The starting design is a 79-residue minibinder that lays a four-stranded sheet against a helix and the neighbouring loops of its target, a zinc finger CGNR domain-containing protein from Deinococcus. Every structure and binding outcome here comes from computation, not experiment.

Target sequence: MKAMVSPTPTSLLQPDAAAELVLSFVNTRPNKLQPEQFDHLQALQQWLVQHQLIGSSDQITETDLEEAKHLRSALVVLLLSHLNDAEMEASELQQATESLQRLTRNHPLVTLISSGDVQLVPHNQGGRAALGRILAAITELVLSGRWNRMKACRNDTCQTAFYDRTRNGAGTFCSQNPCGAMMAMRAYRKRKQEMQQDPGS

Starting design: MKEISEKDLKEILGDAYDRLAEAMAENASEEDDVFIVEFDYEDKNGNEVFVYAEFDGDILLLTLIKGEEYEMYRLEIEQ

Predicted starting complex, target first:
Amino acid sequence: MKAMVSPTPTSLLQPDAAAELVLSFVNTRPNKLQPEQFDHLQALQQWLVQHQLIGSSDQITETDLEEAKHLRSALVVLLLSHLNDAEMEASELQQATESLQRLTRNHPLVTLISSGDVQLVPHNQGGRAALGRILAAITELVLSGRWNRMKACRNDTCQTAFYDRTRNGAGTFCSQNPCGAMMAMRAYRKRKQEMQQDPGS
Amino acid sequence: MKEISEKDLKEILGDAYDRLAEAMAENASEEDDVFIVEFDYEDKNGNEVFVYAEFDGDILLLTLIKGEEYEMYRLEIEQ
């Protein structure tokens, strides 16, 4: 038994509300399995209202739409980099990080202090507050120790964002699609077929 | 992904349950390690079903693939 390795607390094996929000946001992106969900301003507004990031009367702009798509794209890169065996070029990760730094300058967070609590909230108001709330959720994930479990599926045609619920933190494929099982099935059946054709091997 | 119980597991796997249960028993001392059980079986209707079961401590993640259809389940294994 490896006495120096403590088990991951059971609470960290489950996504919290911040994880679910960030996963839902990243998973609005198009891939071979789904179309772009943010193809026009109203689509983004409806999504933001559904996730309680803005009020139903709050207005957003084309700048908000552009920034939402840029944030989403940068996040996919970061989530792919969390895979234990990530094969990402350093320049790609650096570009995503720089894009996030530019975005965060436009969406500052402030501390909201009360007698019983401290929260990070957006400085921007109304419709402009939405992306800051997503950034605050990411901050919560880092502080709670969940950030490294936020990943994107290794299957290049999928890249669905997922929360790694494995005890060892080595999850590689999403649970929304059977990407890992499909690869395993093909390998298993190929081995089985080869034994039937050459049983002496 | 569907959350299920061990009673549901027996119903879902049918005849394949014993193969999975044997693998669970053989690896009981490895609850801190991840292991995978994979096999094909033929269901009552003659369909070939691929079973992919990933054990991570007390957690089983189960994927069944039949033709172009699949089901994915998660359950916490009781000791």

The binder's F50, Y52, T63 and I65 cover the target helix around A181, A184, M185 and Y188, while its Y70 and M72 rest on the target's P178. At one edge, the binder's E38 and D40 pair with the target's R189, R191 and K192. At the other, its D56 meets the target loop carrying R167. From here on, residues numbered 165 and above are the target's, and all changes are to the binder. Each step is compared with the best design so far, called the reference.

The first step is M1Y/R74T. M1, at the binder's tip, packs on S175, and R74 on strand 4 sits near the like charge of R165. With these changes, predicted binding comes out much weaker than for the reference. Y1 only grazes S175, T74 makes no lasting contact, and the binder shifts, losing D56's hydrogen bond to the R167 backbone. Any relief of charge repulsion is apparently outweighed.

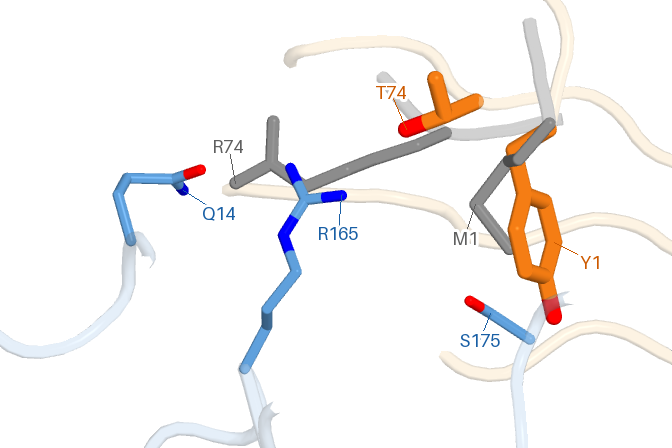
M1Y/R74T near the target's Q14, R165 and S175, with old side chains in gray, new ones in orange and target residues in blue. In every panel, a dashed line is a polar contact in that particular model; the text goes by what most predictions agree on, which may be fewer bonds.

Next is D32W/F50Y. D32 is a loop residue with no steady partner, while F50 on strand 2 lies across A184, M185 and Y188. The variant's predicted affinity is seemingly about the same, so the reference stays. W32 packs on R167, and Y50 keeps M185 and Y188 while hydrogen bonding to the M185 backbone. Tyrosine preserves the flat ring, which probably explains why it is tolerated.

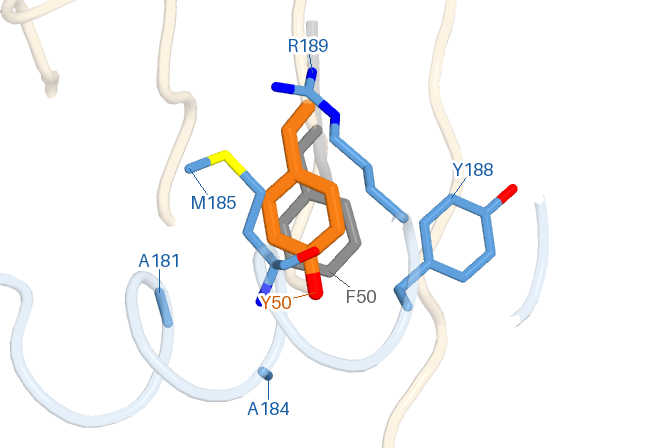
F50Y beside the target's A184, M185 and Y188.

D40N/M72L alters both flanks of the sheet. D40 on strand 1 packs on Y188 and forms salt bridges with R189 and K192, and M72 on strand 4 lies against S175, N177 and P178. The models suggest this binder may well bind far less avidly. No reliable bound arrangement emerges. Losing the negative charge is a plausible cause, but so is trading a flexible methionine for a branched leucine.

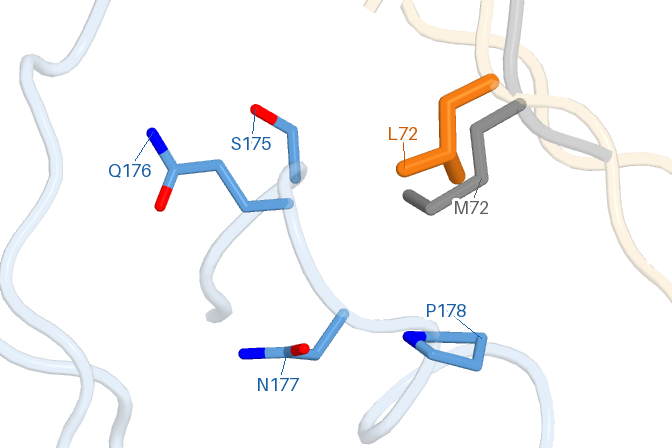
M72L beside the target's S175, N177 and P178.

In E54A/I65L, E54 on strand 2 has no regular contact, while I65 on strand 3 packs on A181, M182 and M185. Computed binding comes out weaker. L65 reaches the same residues, but the binder moves: D33 gains R167, while the contacts with S175 and D56's backbone hydrogen bond disappear. Leucine's different branching may reseat the sheet, though E54A could also contribute.

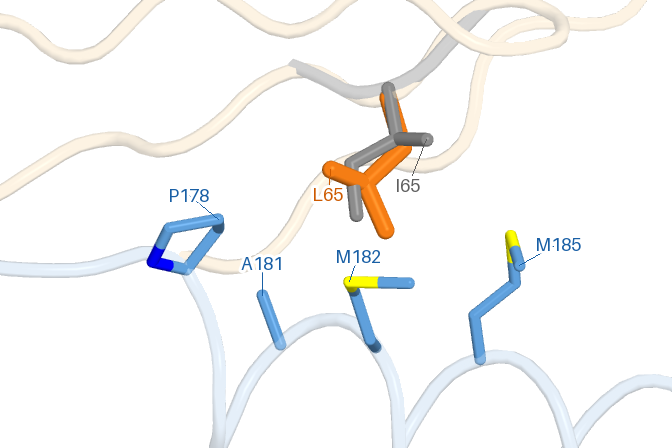
I65L near the target's A181, M182 and M185, with the old binder laid onto the new pose.

V34L enlarges a loop residue that just brushes N168. Predicted affinity appears unchanged, and the change is not kept. L34 finds no steady partner. The S175 contacts and D56's backbone hydrogen bond vanish here too, so their loss alone probably does not explain the earlier drops.

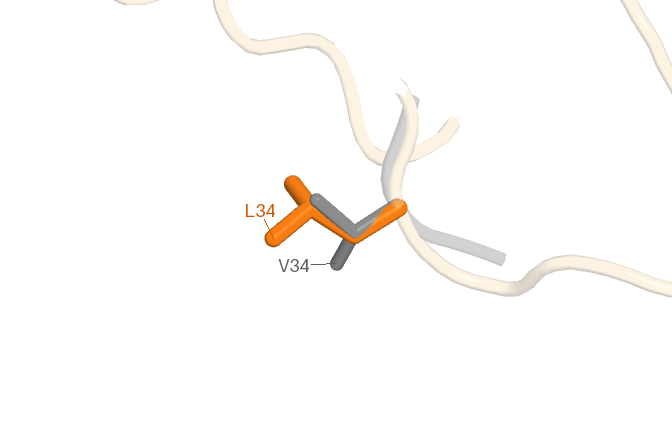
V34L, with the old binder laid onto the new pose and no target residue close enough to draw.

F50V/E54L replaces the ring lying on A184, M185 and Y188, along with the unengaged E54. By prediction, the binder may well hold the target far less tightly. The models cannot place it with confidence. Valine is probably too short to cover this patch, although the two changes are not separated.

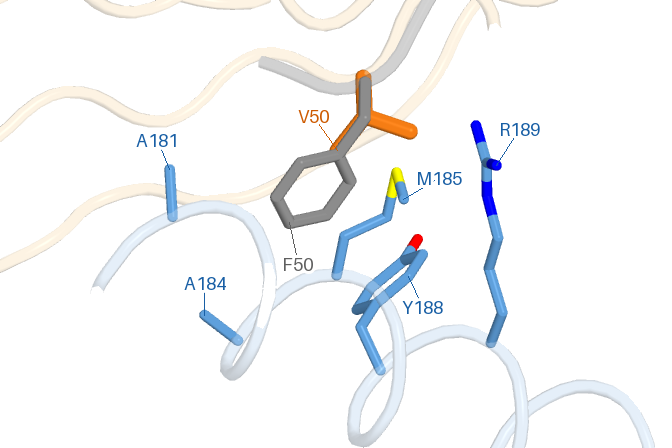
F50V near the target's A184, M185 and Y188, with the variant laid onto the earlier design's pose.

F50I/M72P takes the same ring and the methionine resting on S175, N177 and P178. Modelled binding comes out much weaker, again without a dependable pose. Isoleucine lacks a flat aromatic face, and proline removes a backbone NH that strands use for pairing. Either could be responsible.

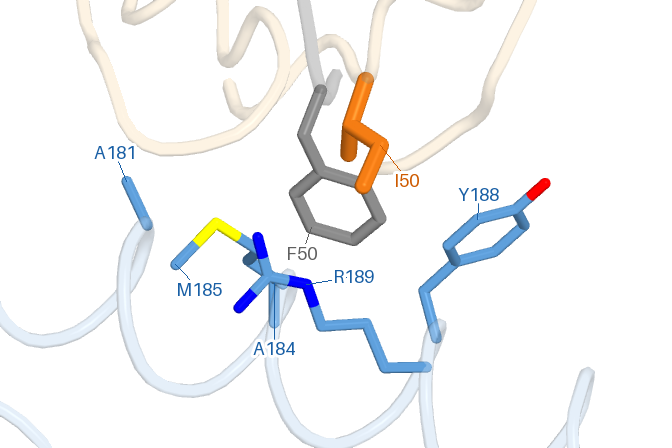
F50I beside the target's A184, M185 and Y188.

E31D/E38D shortens two acidic side chains. E31, in a loop, has no steady contact, while E38 on strand 1 packs on Y188 and pairs with R191. The predicted affinity is higher, and this variant becomes the reference. D31 lightly touches R167, and D38 only skims A184 and Y188. The contacts do not explain the gain, but the salt bridge to R191 looks dispensable.

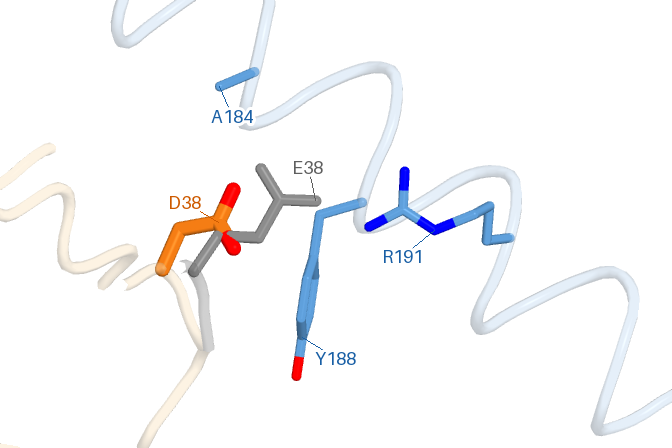
E38D beside the target's A184, Y188 and R191.

F50M changes only the ring over A184, M185 and Y188. The binder is expected to bind far less avidly, and it has no convincing pose. Because this change stands alone, it shows that a sizeable hydrophobic side chain is not enough in these models. Together with the tyrosine, valine and isoleucine variants, it suggests that the patch needs a rigid aromatic ring.

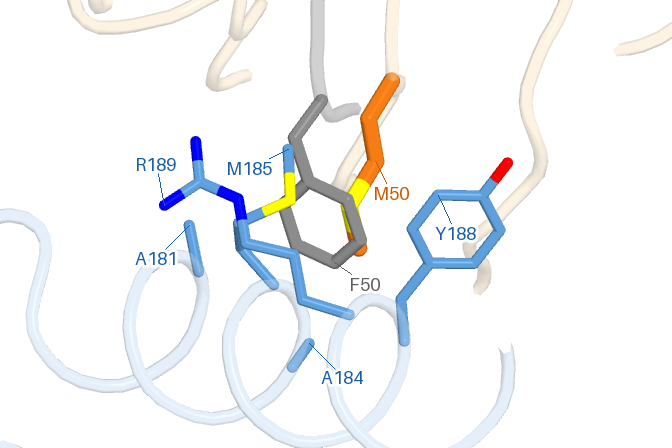
F50M beside the target's A184, M185 and Y188.

Then comes D40E/T63Y. D40 packs on Y188 and R189 and pairs with R189 and K192, while T63 on strand 3 sits against A181. Predicted binding comes out weaker than for the reference. E40 keeps its salt bridges and Y63 extends to P178, but E48 stops packing on R189 and M72 leaves S175. The bulky tyrosine may be holding the surfaces apart.

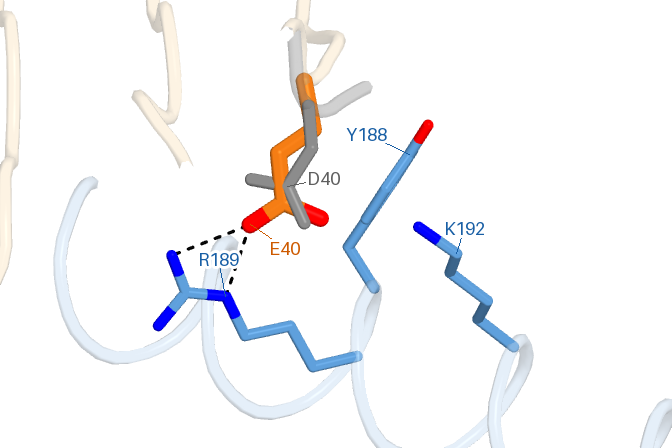
D40E beside the target's Y188, R189 and K192.

F39V shrinks a strand 1 residue that has only a glancing contact with Y188. The computed affinity is seemingly lower. V39 has no steady contact and the binder shifts, gaining salt bridges from D33 to R167 and from D56 to R165, but losing those from D40 and E48 to K192. F39 may support the sheet that positions those acids.

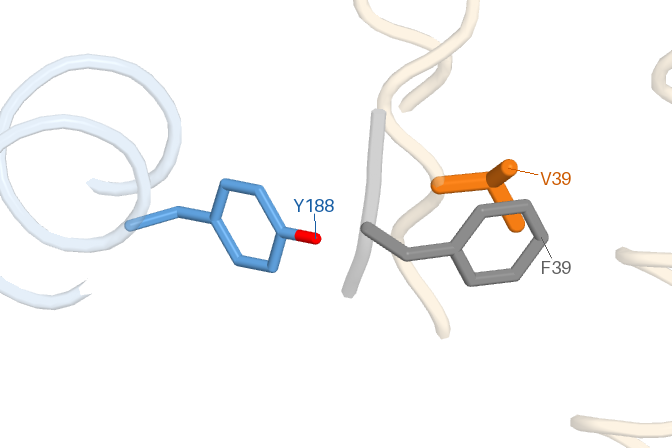
F39V beside the target's Y188.

S29P/D40E combines a loop serine that has no steady contact with the aspartate that engages Y188, R189 and K192. The prediction is that this binder may well bind more avidly, and both changes carry forward. E40 keeps all the aspartate's partners, and P29 makes no regular contact. Elsewhere, D33 packs on R167 and hydrogen bonds to its backbone, while D56 gives up T166 and the R167 backbone to pair with R165. Proline may stiffen the loop helpfully, though glutamate's longer reach could matter too.

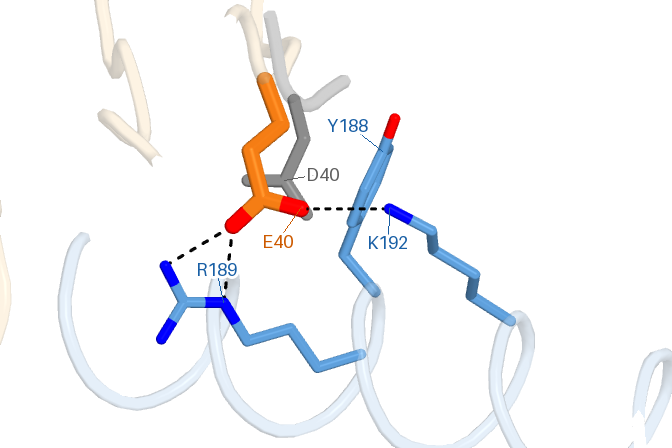
D40E beside the target's Y188, R189 and K192.

In F55L/L61I, F55 on strand 2 has no steady target contact, and L61 on strand 3 just reaches S175. Modelled binding comes out weaker. Neither replacement engages the target. So little changes at the interface that the cause is unclear, and it may lie in the binder's own packing.

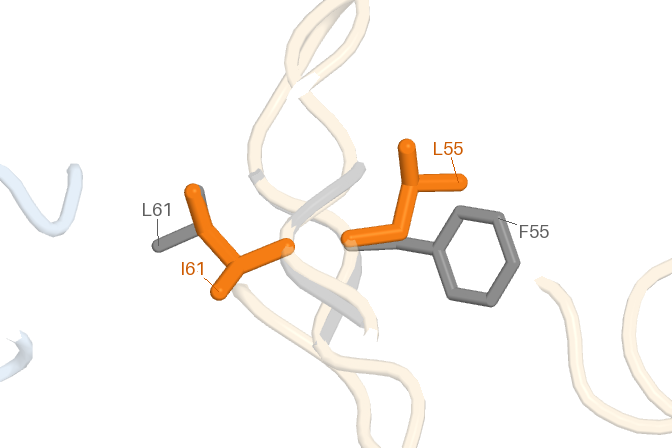
F55L/L61I, with the old binder laid onto the new pose and no target residue close enough to draw.

F39S/E40M replaces neighbours on strand 1: F39, which brushes Y188, and E40, which packs on Y188 and R189 and pairs with R189 and K192. Predicted affinity is far lower, with no trustworthy pose. As with D40N, the acid is gone, but F39V suggests that losing the phenylalanine also carries a cost.

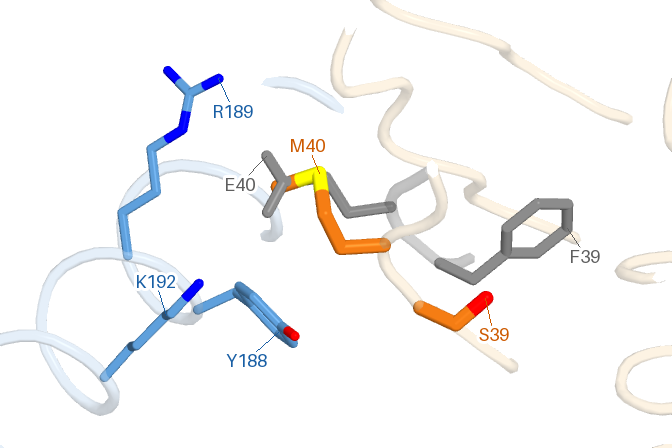
F39S/E40M beside the target's Y188, R189 and K192.

T63Y, now on its own, replaces the small threonine against A181. The binder is expected to bind much less avidly. Y63 again touches P178 and A181, while D33 loses R167 and D56 loses R165. A large ring probably crowds this close approach to the helix, which also makes it the likelier culprit in D40E/T63Y.

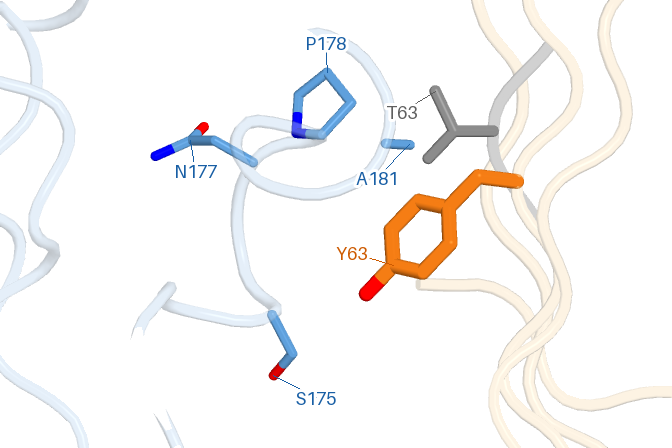
T63Y beside the target's P178 and A181.

N27Y changes a loop residue with no steady target contact. Predicted binding comes out stronger, and the change is kept. Y27 itself barely reaches R167, but the contacts around it rearrange. The P29 backbone hydrogen bonds to R167, D33 switches from R167 to N168, and D56 trades R165 for the R167 backbone. The benefit is probably indirect, through how the loop sits.

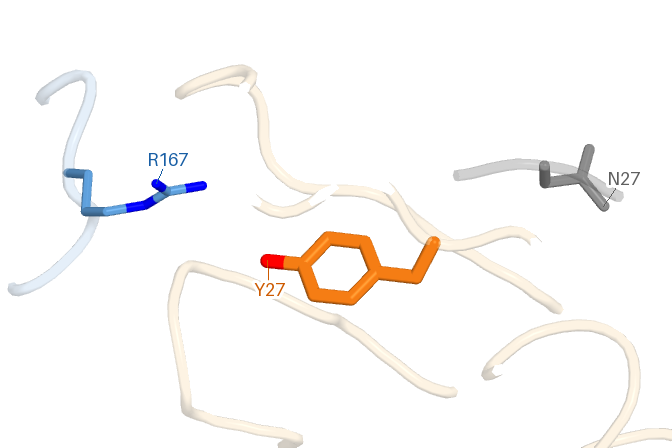
N27Y near the target's R167, with the old binder laid onto the new pose.

That variant is the best design overall. It carries N27Y/S29P/E31D/E38D/D40E, has a confidently modelled interface, and is predicted to bind far better than the starting design.

Final design: MKEISEKDLKEILGDAYDRLAEAMAEYAPEDDDVFIVDFEYEDKNGNEVFVYAEFDGDILLLTLIKGEEYEMYRLEIEQ

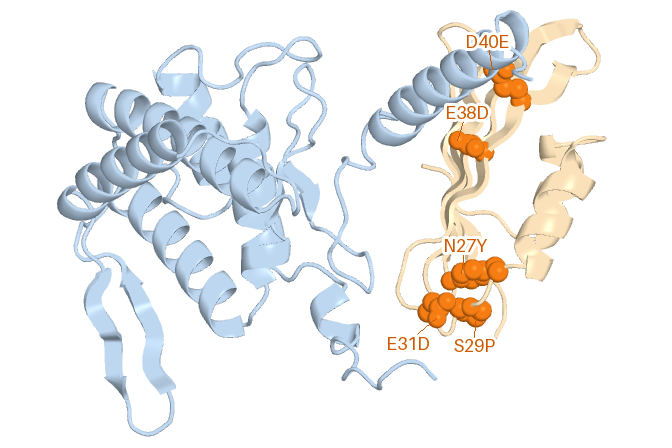
The final complex, with the target in pale blue, the binder in pale orange and side chains that differ from the start as orange spheres.

For this target, the predictions favor an aromatic ring at binder position 50, over the target's M185 and Y188. Around it they favor a small residue at 63 against A181, with I65, Y52, Y70 and M72 retained across the surface from P178 to M185, although Y52 and Y70 were never varied. They favor an acid at 40, joined by E48, facing R189 and K192. On the opposite flank, they favor D56 and the loop from P29 to V34 meeting the target's T166, R167 and N168, largely through hydrogen bonds.

The changes to avoid are a non-aromatic residue at 50, a bulky ring at 63 and a smaller residue at 39. Neutralizing position 40, or altering M72, I65, F55 or L61, also looks risky, though those changes were only tried in pairs.